# A minibinder against a bacterial threonyl-tRNA synthetase editing domain-containing protein

The starting design is a 65-residue minibinder that lays one of its β-strands alongside a strand of the target, a bacterial threonyl-tRNA synthetase editing domain-containing protein. All structures and binding effects described here are predicted by computation, and none was measured.

Target sequence: MYPLKLLTFLAERFFWEPFSQTLEDAIEMPAADGAEDAVVVFFQIEAKDQQEDVRPKVFKKTLKHIKWLANKKEFNNIVLHSFAHLGGENADSAFAEAFFLELKERLERTGYVVKHTPFGWFSSWELKVYGESLAKVWKDF

Starting binder sequence: MVKVTLDPIPRLEITVGPDATLDVVKANNNLIVFLAKEPGRSWLVYLYKDEDGEWRLKREELPPQ

Folding the sequences together gives this model.
């Protein structure tokens, strides 16, 4: 059973601007950033994904799905967006961050340009999605 | 402020400003439901496929908590 919920968009553009940190430590605010012609992945890593026998399967399926969609539309830009408000019980923040960073590294190894919204910050954001038939894809593992 | 629109091209545009959140509370191949929150207001935003396979948009305001 693989409860990771993954909603992907084929985006004309996705831009974000951090405005308030969620962590107690004082750190510099990350710069606003964004991407055009990108696969934008909205997902929540749930507490059950932390189980040793679950994480490798969820990771592999997530990676495969993102690559499939990006290749099908010949997009080279990927944005990973994690937020705690998708539903279900959230994973530990350190686990979630490690999952995203490993996913980013594996995608970059394949040749994609990968960004993520900043960990530890609330951000405003805007998303424009293409109107094509595959532009909005839900995947539940 | 939360703004969600469906336009011919682009078909879907979402903006989430400061002091607002937008959560995905349900999704499948035919339906996406967001929970939008702003100070003092919350509502559900439904993106759904009609019987012709075209995405449509509907909103439902929730009672105050």
């Amino acid at each position: 059973m693989y409860p990771l919920k993954l909603l992907t968009f084929l985006a004309e553009r996705f831009f974000w601007e951090p405005f308030s940190q969620t962590l107690e430590d004082a750190i510099e605010m990350p710069a606003a950033d964004g991407a055009e012609d990108a696969v934008v992945v909205f997902f929540q890593i749930e507490a059950k994904d932390q189980q040793e026998d679950v994480r490798p399967k969820v990771f592999k399926k997530t990676l495969k799905h993102i690559k499939w969609l990006a290749n099908k539309k010949e997009f080279n830009n990927i944005v990973l967006h994690s937020f705690a408000h998708l539903g279900g019980e959230n994973a530990d923040s350190a686990f979630a961050e490690a999952f995203f960073l490993e996913l980013k590294e594996r995608l970059e190894r394949t040749g994609y340009v990968v960004k993520h919204t900043p960990f530890g910050w609330f951000s405003s954001w805007e998303l424009k999605v293409y109107g094509e038939s595959l532009a909005k894809v839900w995947k539940d593992f | 402020m939360v703004k969600v629109t469906l336009d011919p091209i682009p078909r879907l545009e979402i903006t989430v400003g400061p002091d607002a959140t937008l959560d995905v509370v349900k999704a499948n191949n035919n339906l996406i439901v967001f929970l939008a929150k702003e100070p003092g207001r919350s509502w559900l935003v439904y993106l759904y496929k009609d019987e012709d396979g075209e995405w449509r948009l509907k909103r439902e305001e929730l009672p105050p908590q």

In binder strand 2, Leu12, Ile14 and Val16 form backbone hydrogen bonds with target Val129, Leu127 and Trp125, respectively. Between them, binder Glu13 makes a salt bridge with target Arg13, and binder Thr15 rests against target Glu126. In strand 3, binder Leu22 lies against target Trp125, binder Val24 meets target Leu7 and Phe83, and the backbone of binder Ala27 hydrogen-bonds to target Trp138.

Each candidate carries one or two swaps in the binder and is compared with the working design, the best one up to that point.

## Binder strand 2 and its surroundings

Candidate 1 is Leu12→Val/Leu22→Phe. Leu12 contacts target Val129 and Lys136, and Leu22 contacts target Trp125. Computed binding goes down, and the starting design is kept. The candidate cannot be placed reliably on the target, so its contacts are unknown. Valine may be too short, or phenylalanine too bulky, but the two effects cannot be separated.

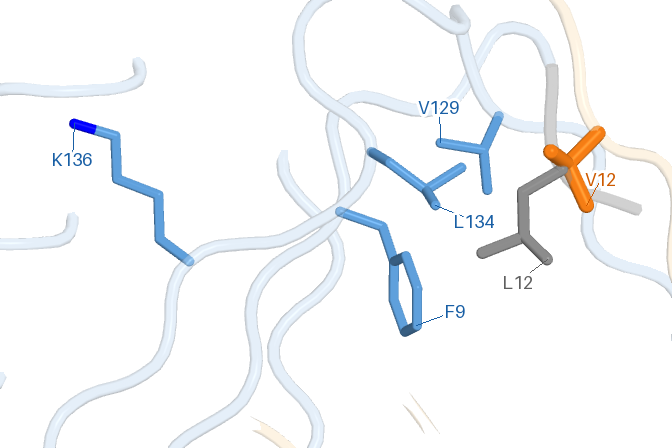
Leu12→Val near target Phe9, Val129, Leu134 and Lys136, with the old side chain in gray, the new one in orange and target residues in blue. Dashes in these pictures mark polar contacts in a single prediction; the text goes by what most predictions agree on, which may be fewer bonds.

Candidate 2, Ile9→Asn, alters a loop residue that has no lasting contact with the target. Predicted binding is improved, and this becomes the working design. Asn9 only grazes target Gly131, which hardly explains the gain. Asparagine is common in turns and may better suit the loop leading into strand 2.

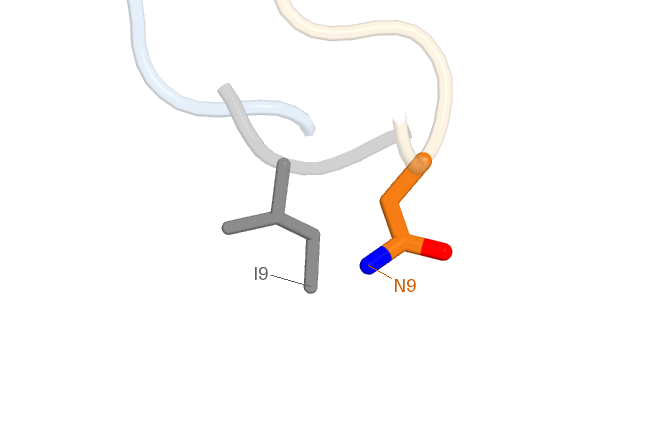
Ile9→Asn, with the old binder superimposed on the new pose and no target residue near enough to draw.

Candidate 3 combines Arg11→Ala/Glu13→Asp. In the working design, Arg11 forms a salt bridge with target Glu12 and sits against the like-charged target Lys128, which Glu13 also touches. The modelled interaction gets much weaker, and neither swap is kept. No dependable binding geometry emerges. The shorter reach and low strand propensity of aspartate could be responsible, although the alanine may contribute.

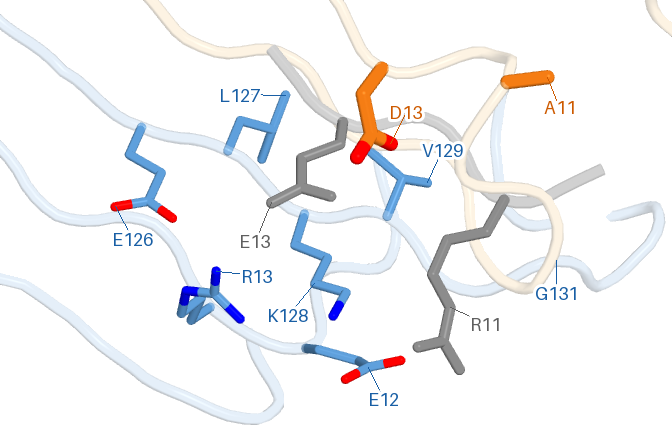
Arg11→Ala/Glu13→Asp overlaid on the earlier pose, with target residues including Glu12, Arg13, Glu126 and Lys128.

In candidate 4, Thr15→Glu replaces a residue in light contact with target Trp125 and Glu126. Predicted affinity falls sharply, so Thr15 stays. The model finds no convincing placement for this binder. A plausible cause is repulsion between the new carboxylate and target Glu126, compounded by the loss of a β-branched residue that favors strands.

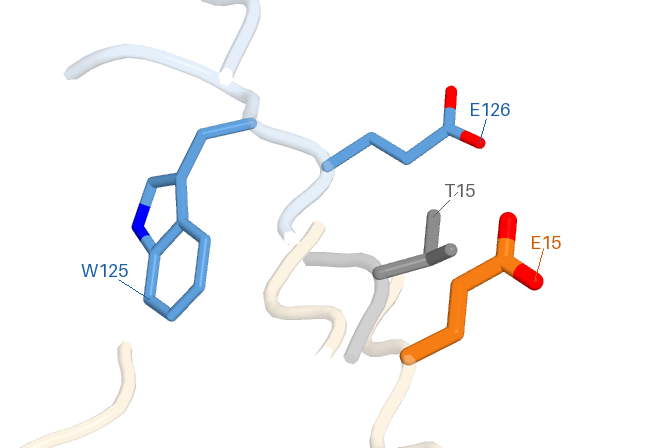
Thr15→Glu overlaid on the earlier pose, beside target Trp125 and Glu126.

Candidate 5 carries Ile14→Val/Ala27→Thr. Ile14 nestles against target Trp125 and Leu127, while Ala27 touches and hydrogen-bonds to target Trp138. The predicted effect is strongly negative, and the pair is dropped. How the candidate would sit is uncertain. Valine may leave a hydrophobic gap, or threonine may crowd target Trp138, but neither swap is tested alone.

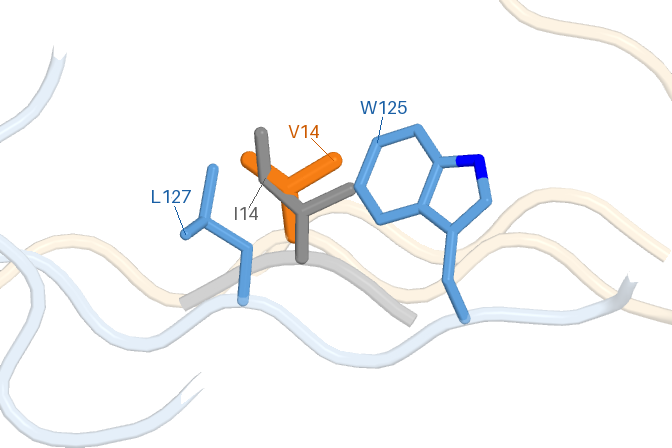
Ile14→Val beside target Trp125 and Leu127.

## The region around target Gly131 and the binder's supporting strands

Candidate 6 is Arg11→Gly/Leu31→Glu. Arg11 still pairs with target Glu12 and lies close to target Lys128, whereas Leu31, in strand 4, makes no consistent target contact. Computed binding goes up substantially, and both swaps enter the working design. Gly11 brushes target Lys128, Val129 and Gly131, and Glu31 stays out of the interface. The salt bridge to target Glu12 is evidently dispensable here. Removing a positive charge near target Lys128 may help, but candidate 3 also removes it, so that relief is no guarantee. Glycine's flexibility or an indirect effect of Glu31 could also matter.

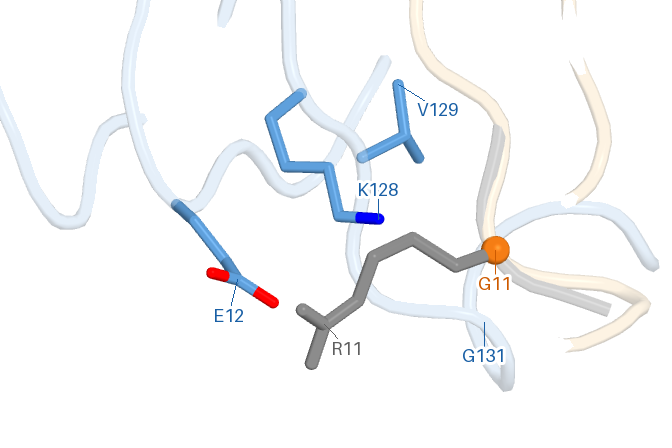
Arg11→Gly with target Glu12, Lys128, Val129 and Gly131.

Candidate 7 introduces Leu6→Met/Glu13→Gln. Leu6 just reaches target Leu134, and Glu13 now forms a salt bridge with target Arg13 while touching target Lys128. Predicted binding is greatly reduced, and the working design stands. Met6 makes fuller contact with target Leu134, Gln13 hydrogen-bonds to target Glu126, and binder Pro10 shifts from target Gly131 to Lys128. These new contacts may fail to make up for those of Glu13, although the methionine could carry a cost of its own.

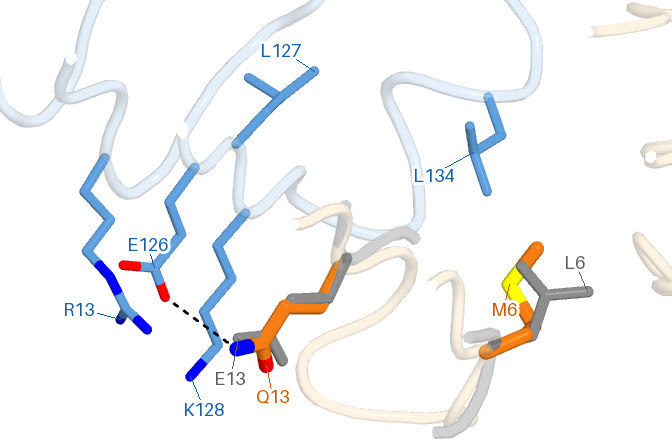
Leu6→Met/Glu13→Gln with target Arg13, Glu126, Leu127, Lys128 and Leu134.

Candidate 8, Leu35→Ile, changes a strand 4 residue that does not steadily engage the target. Predicted affinity falls steeply, and leucine is retained. Ile35 does not engage the target either, so contacts leave the result unexplained. Moving the side-chain branch nearer the backbone might disturb the binder's own packing.

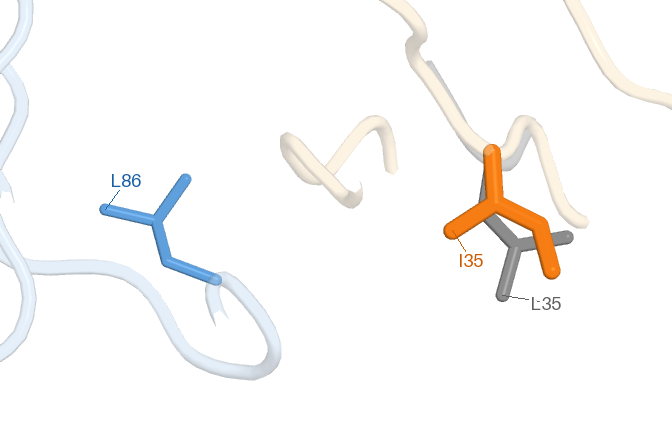
Leu35→Ile with target Leu86.

Candidate 9 is Pro10→Gly/Val45→Ala. Pro10 rests on target Gly131, and Val45, in strand 5, has no regular target partner. The modelled interaction gets stronger, and both swaps are carried forward. The Gly10 backbone hydrogen-bonds to target Lys136, while Ala45 remains outside the interface. Binder Asp7 gains a salt bridge with target Lys128, binder Leu47 and Trp55 settle against target Lys136, and binder Leu12 and Trp55 lose contact with target Leu134. Replacing a rigid proline plausibly lets this end of the interface rearrange, though Ala45 may share the credit.

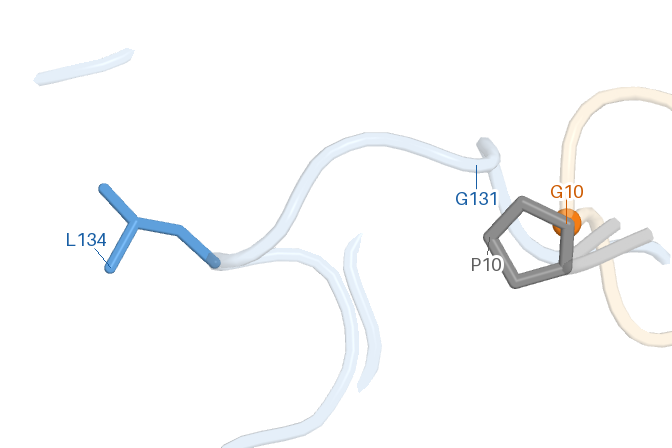
Pro10→Gly near target Gly131 and Leu134.

## The two faces of the paired strands

Candidate 10 carries Leu12→Trp/Val16→Phe. Leu12 and Val16 pair with and lie against target Val129 and Trp125, respectively. Computed binding goes down markedly, and the swaps are discarded. Both backbone pairings survive, binder Trp12 adds contacts with target Phe9 and Lys136, and binder Phe16 adds target Ser124. Binder Thr21 and Asn29 also reach target Phe122 and Trp138, respectively. However, binder Ile14 leaves target Trp125, binder Ala27 loses its hydrogen bond to target Trp138, and binder Leu47 leaves target Lys136. The large rings appear to gain their contacts at the expense of the surrounding fit.

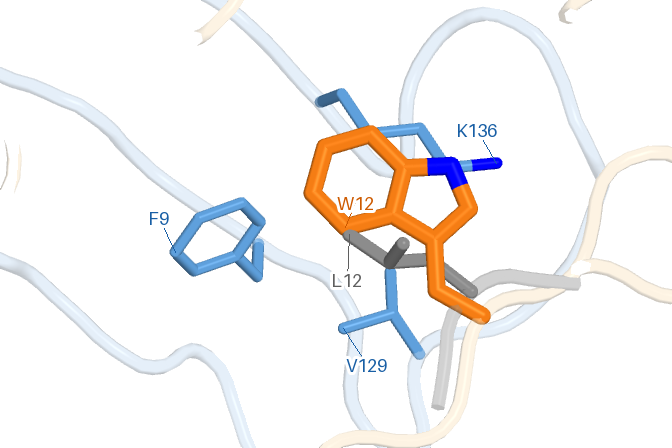
Leu12→Trp with target Phe9, Val129 and Lys136.

Candidate 11 combines Glu13→His/Ser42→Arg. Glu13 has its salt bridge with target Arg13 and its contact with target Lys128, while Ser42, in strand 5, lacks a stable target contact. Predicted affinity rises, making this the working design. His13 hydrogen-bonds to target Glu126 and lies against both that residue and Lys128, whereas Arg42 finds no steady partner. Glutamine in candidate 7 also trades the salt bridge for a bond to target Glu126, so that bond alone is unlikely to explain the gain. The added packing of the histidine ring may be the difference, but the accompanying swaps differ too.

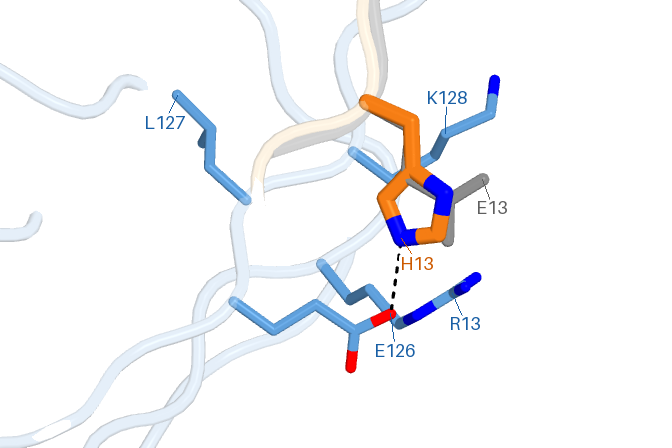
Glu13→His with target Arg13, Glu126, Leu127 and Lys128.

## Around target Trp125, Glu126 and Trp138

Candidate 12 is Asn28→Ser/Asn30→Asp. Asn28 skims target Trp138, and the loop residue Asn30 has no persistent target contact. Predicted binding is essentially unchanged, and the working design is kept. Ser28 touches target Trp138 just as lightly, and Asp30 gains no partner. Binder Ala27 loses its hydrogen bond to target Trp138, which suggests that this bond is not critical by itself.

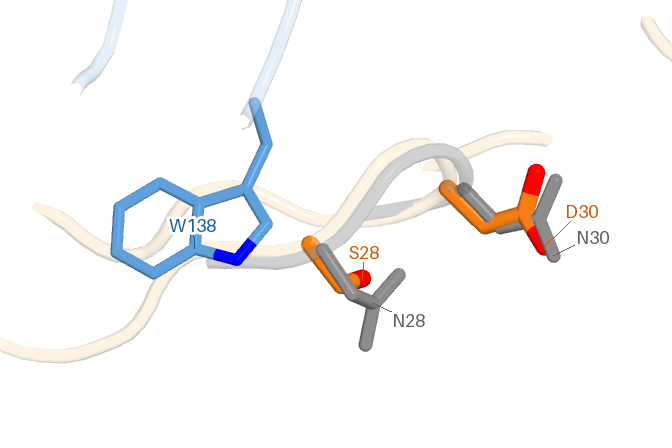
Asn28→Ser/Asn30→Asp near target Trp138.

Candidate 13 carries Thr15→Ile/Leu22→Val, at positions touching target Glu126 and Trp125, respectively. The predicted effect is about neutral, and neither swap is adopted. Each new side chain keeps its predecessor's partner. Both are uncharged and β-branched, which probably suits these strand positions.

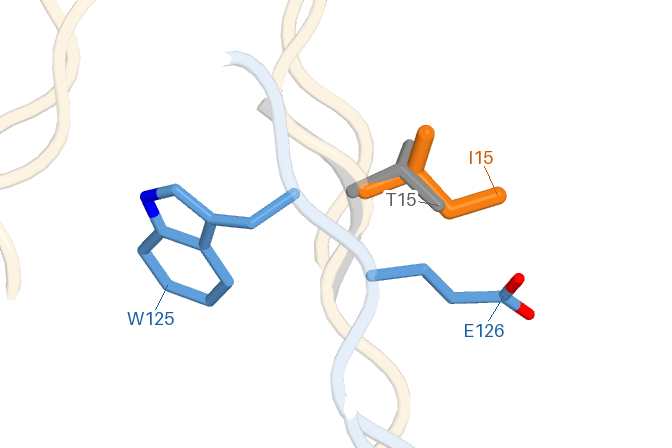
Thr15→Ile beside target Trp125 and Glu126.

In candidate 14, Leu22→Val/Trp43→Phe changes a neighbor of target Trp125 together with a strand 5 residue outside the interface. Computed binding stays roughly level, leaving the working design as it is. Val22 again meets target Trp125, and Phe43 makes no lasting target contact. A smaller aliphatic side chain seems sufficient at position 22.

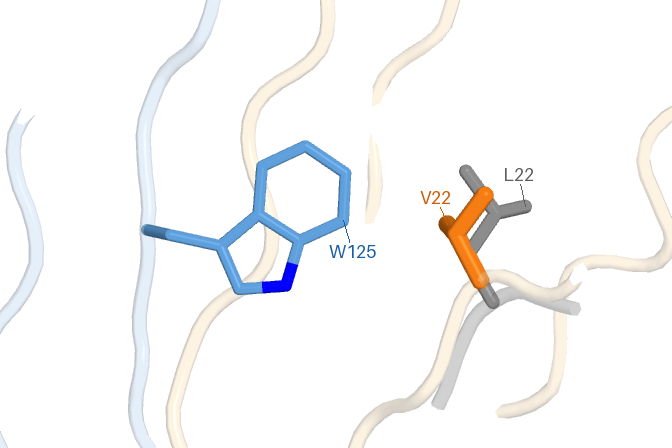
Leu22→Val beside target Trp125.

Candidate 15 isolates Thr15→Ile, where the threonine rests against target Glu126. The modelled interaction is about as strong as before, and Thr15 is retained. Ile15 preserves the contact, and binder Asp23 comes to lie against target His85 without evident benefit. The threonine hydroxyl therefore seems unnecessary, pointing to charge or shape as the problem with glutamate in candidate 4.

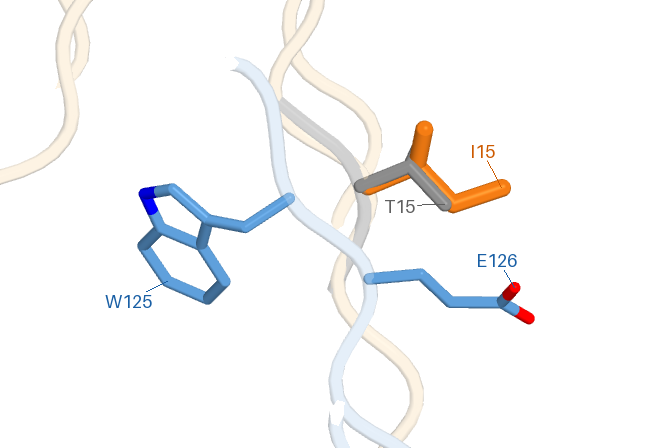
Thr15→Ile with target Trp125 and Glu126.

Candidate 16 is Asn28→Ser/Arg59→Ile. Asn28 lies at the fringe of target Trp138, and Arg59, in strand 6, has no regular target partner. Predicted affinity holds about steady, and the swaps are not taken up. Ser28 keeps the marginal contact and Ile59 adds none, consistent with both positions contributing little.

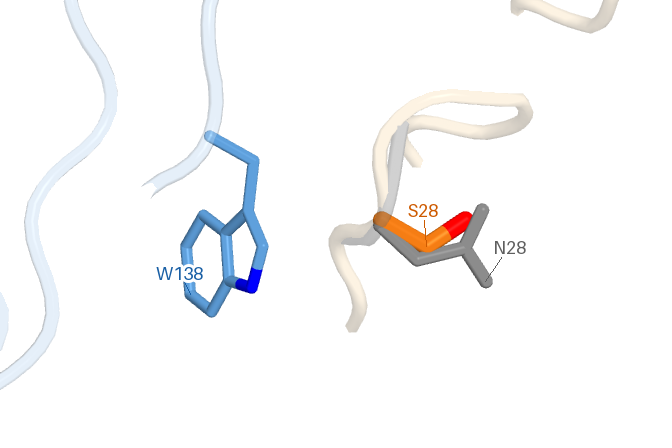
Asn28→Ser near target Trp138.

## The whole interface

The best design overall is candidate 11, whose predicted binding is greatly improved over the start. It carries Ile9→Asn/Pro10→Gly/Arg11→Gly/Glu13→His/Leu31→Glu/Ser42→Arg/Val45→Ala, and its interface is modelled with confidence.

Final binder sequence: MVKVTLDPNGGLHITVGPDATLDVVKANNNEIVFLAKEPGRRWLAYLYKDEDGEWRLKREELPPQ

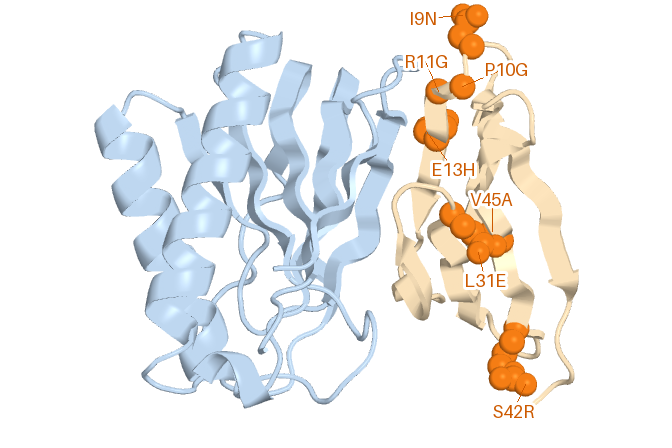
The final complex, with the target in pale blue, the binder in pale orange and side chains that differ from the start as orange spheres.

The predictions favor a binder strand that pairs with target Trp125, Leu127 and Val129 through aliphatic residues of the right size: Leu12, Ile14 and Val16. On the strand's other face, they favor histidine at position 13, against target Glu126 and Lys128, and accept threonine or isoleucine at position 15. Leading into the strand, they favor Asn9, Gly10 and Gly11, in a design where binder Asp7 pairs with target Lys128 and binder Gly10, Leu47 and Trp55 engage target Lys136. Of the retained swaps, only Ile9→Asn is tested alone.

Beside the paired strands, binder position 22 can be leucine or valine against target Trp125. Binder Val24 and Ile32, never varied, cover target Leu7, and binder Ala27 and Asn29 hydrogen-bond to target Trp138.

The predictions argue against glutamate at binder position 15 and against isoleucine at position 35, even though the latter lies outside the contact surface. With less certainty, because the swaps come in pairs, they also argue against shrinking Leu12 or Ile14, enlarging Ala27, placing aspartate or glutamine at position 13, and putting aromatic rings at positions 12, 16 or 22.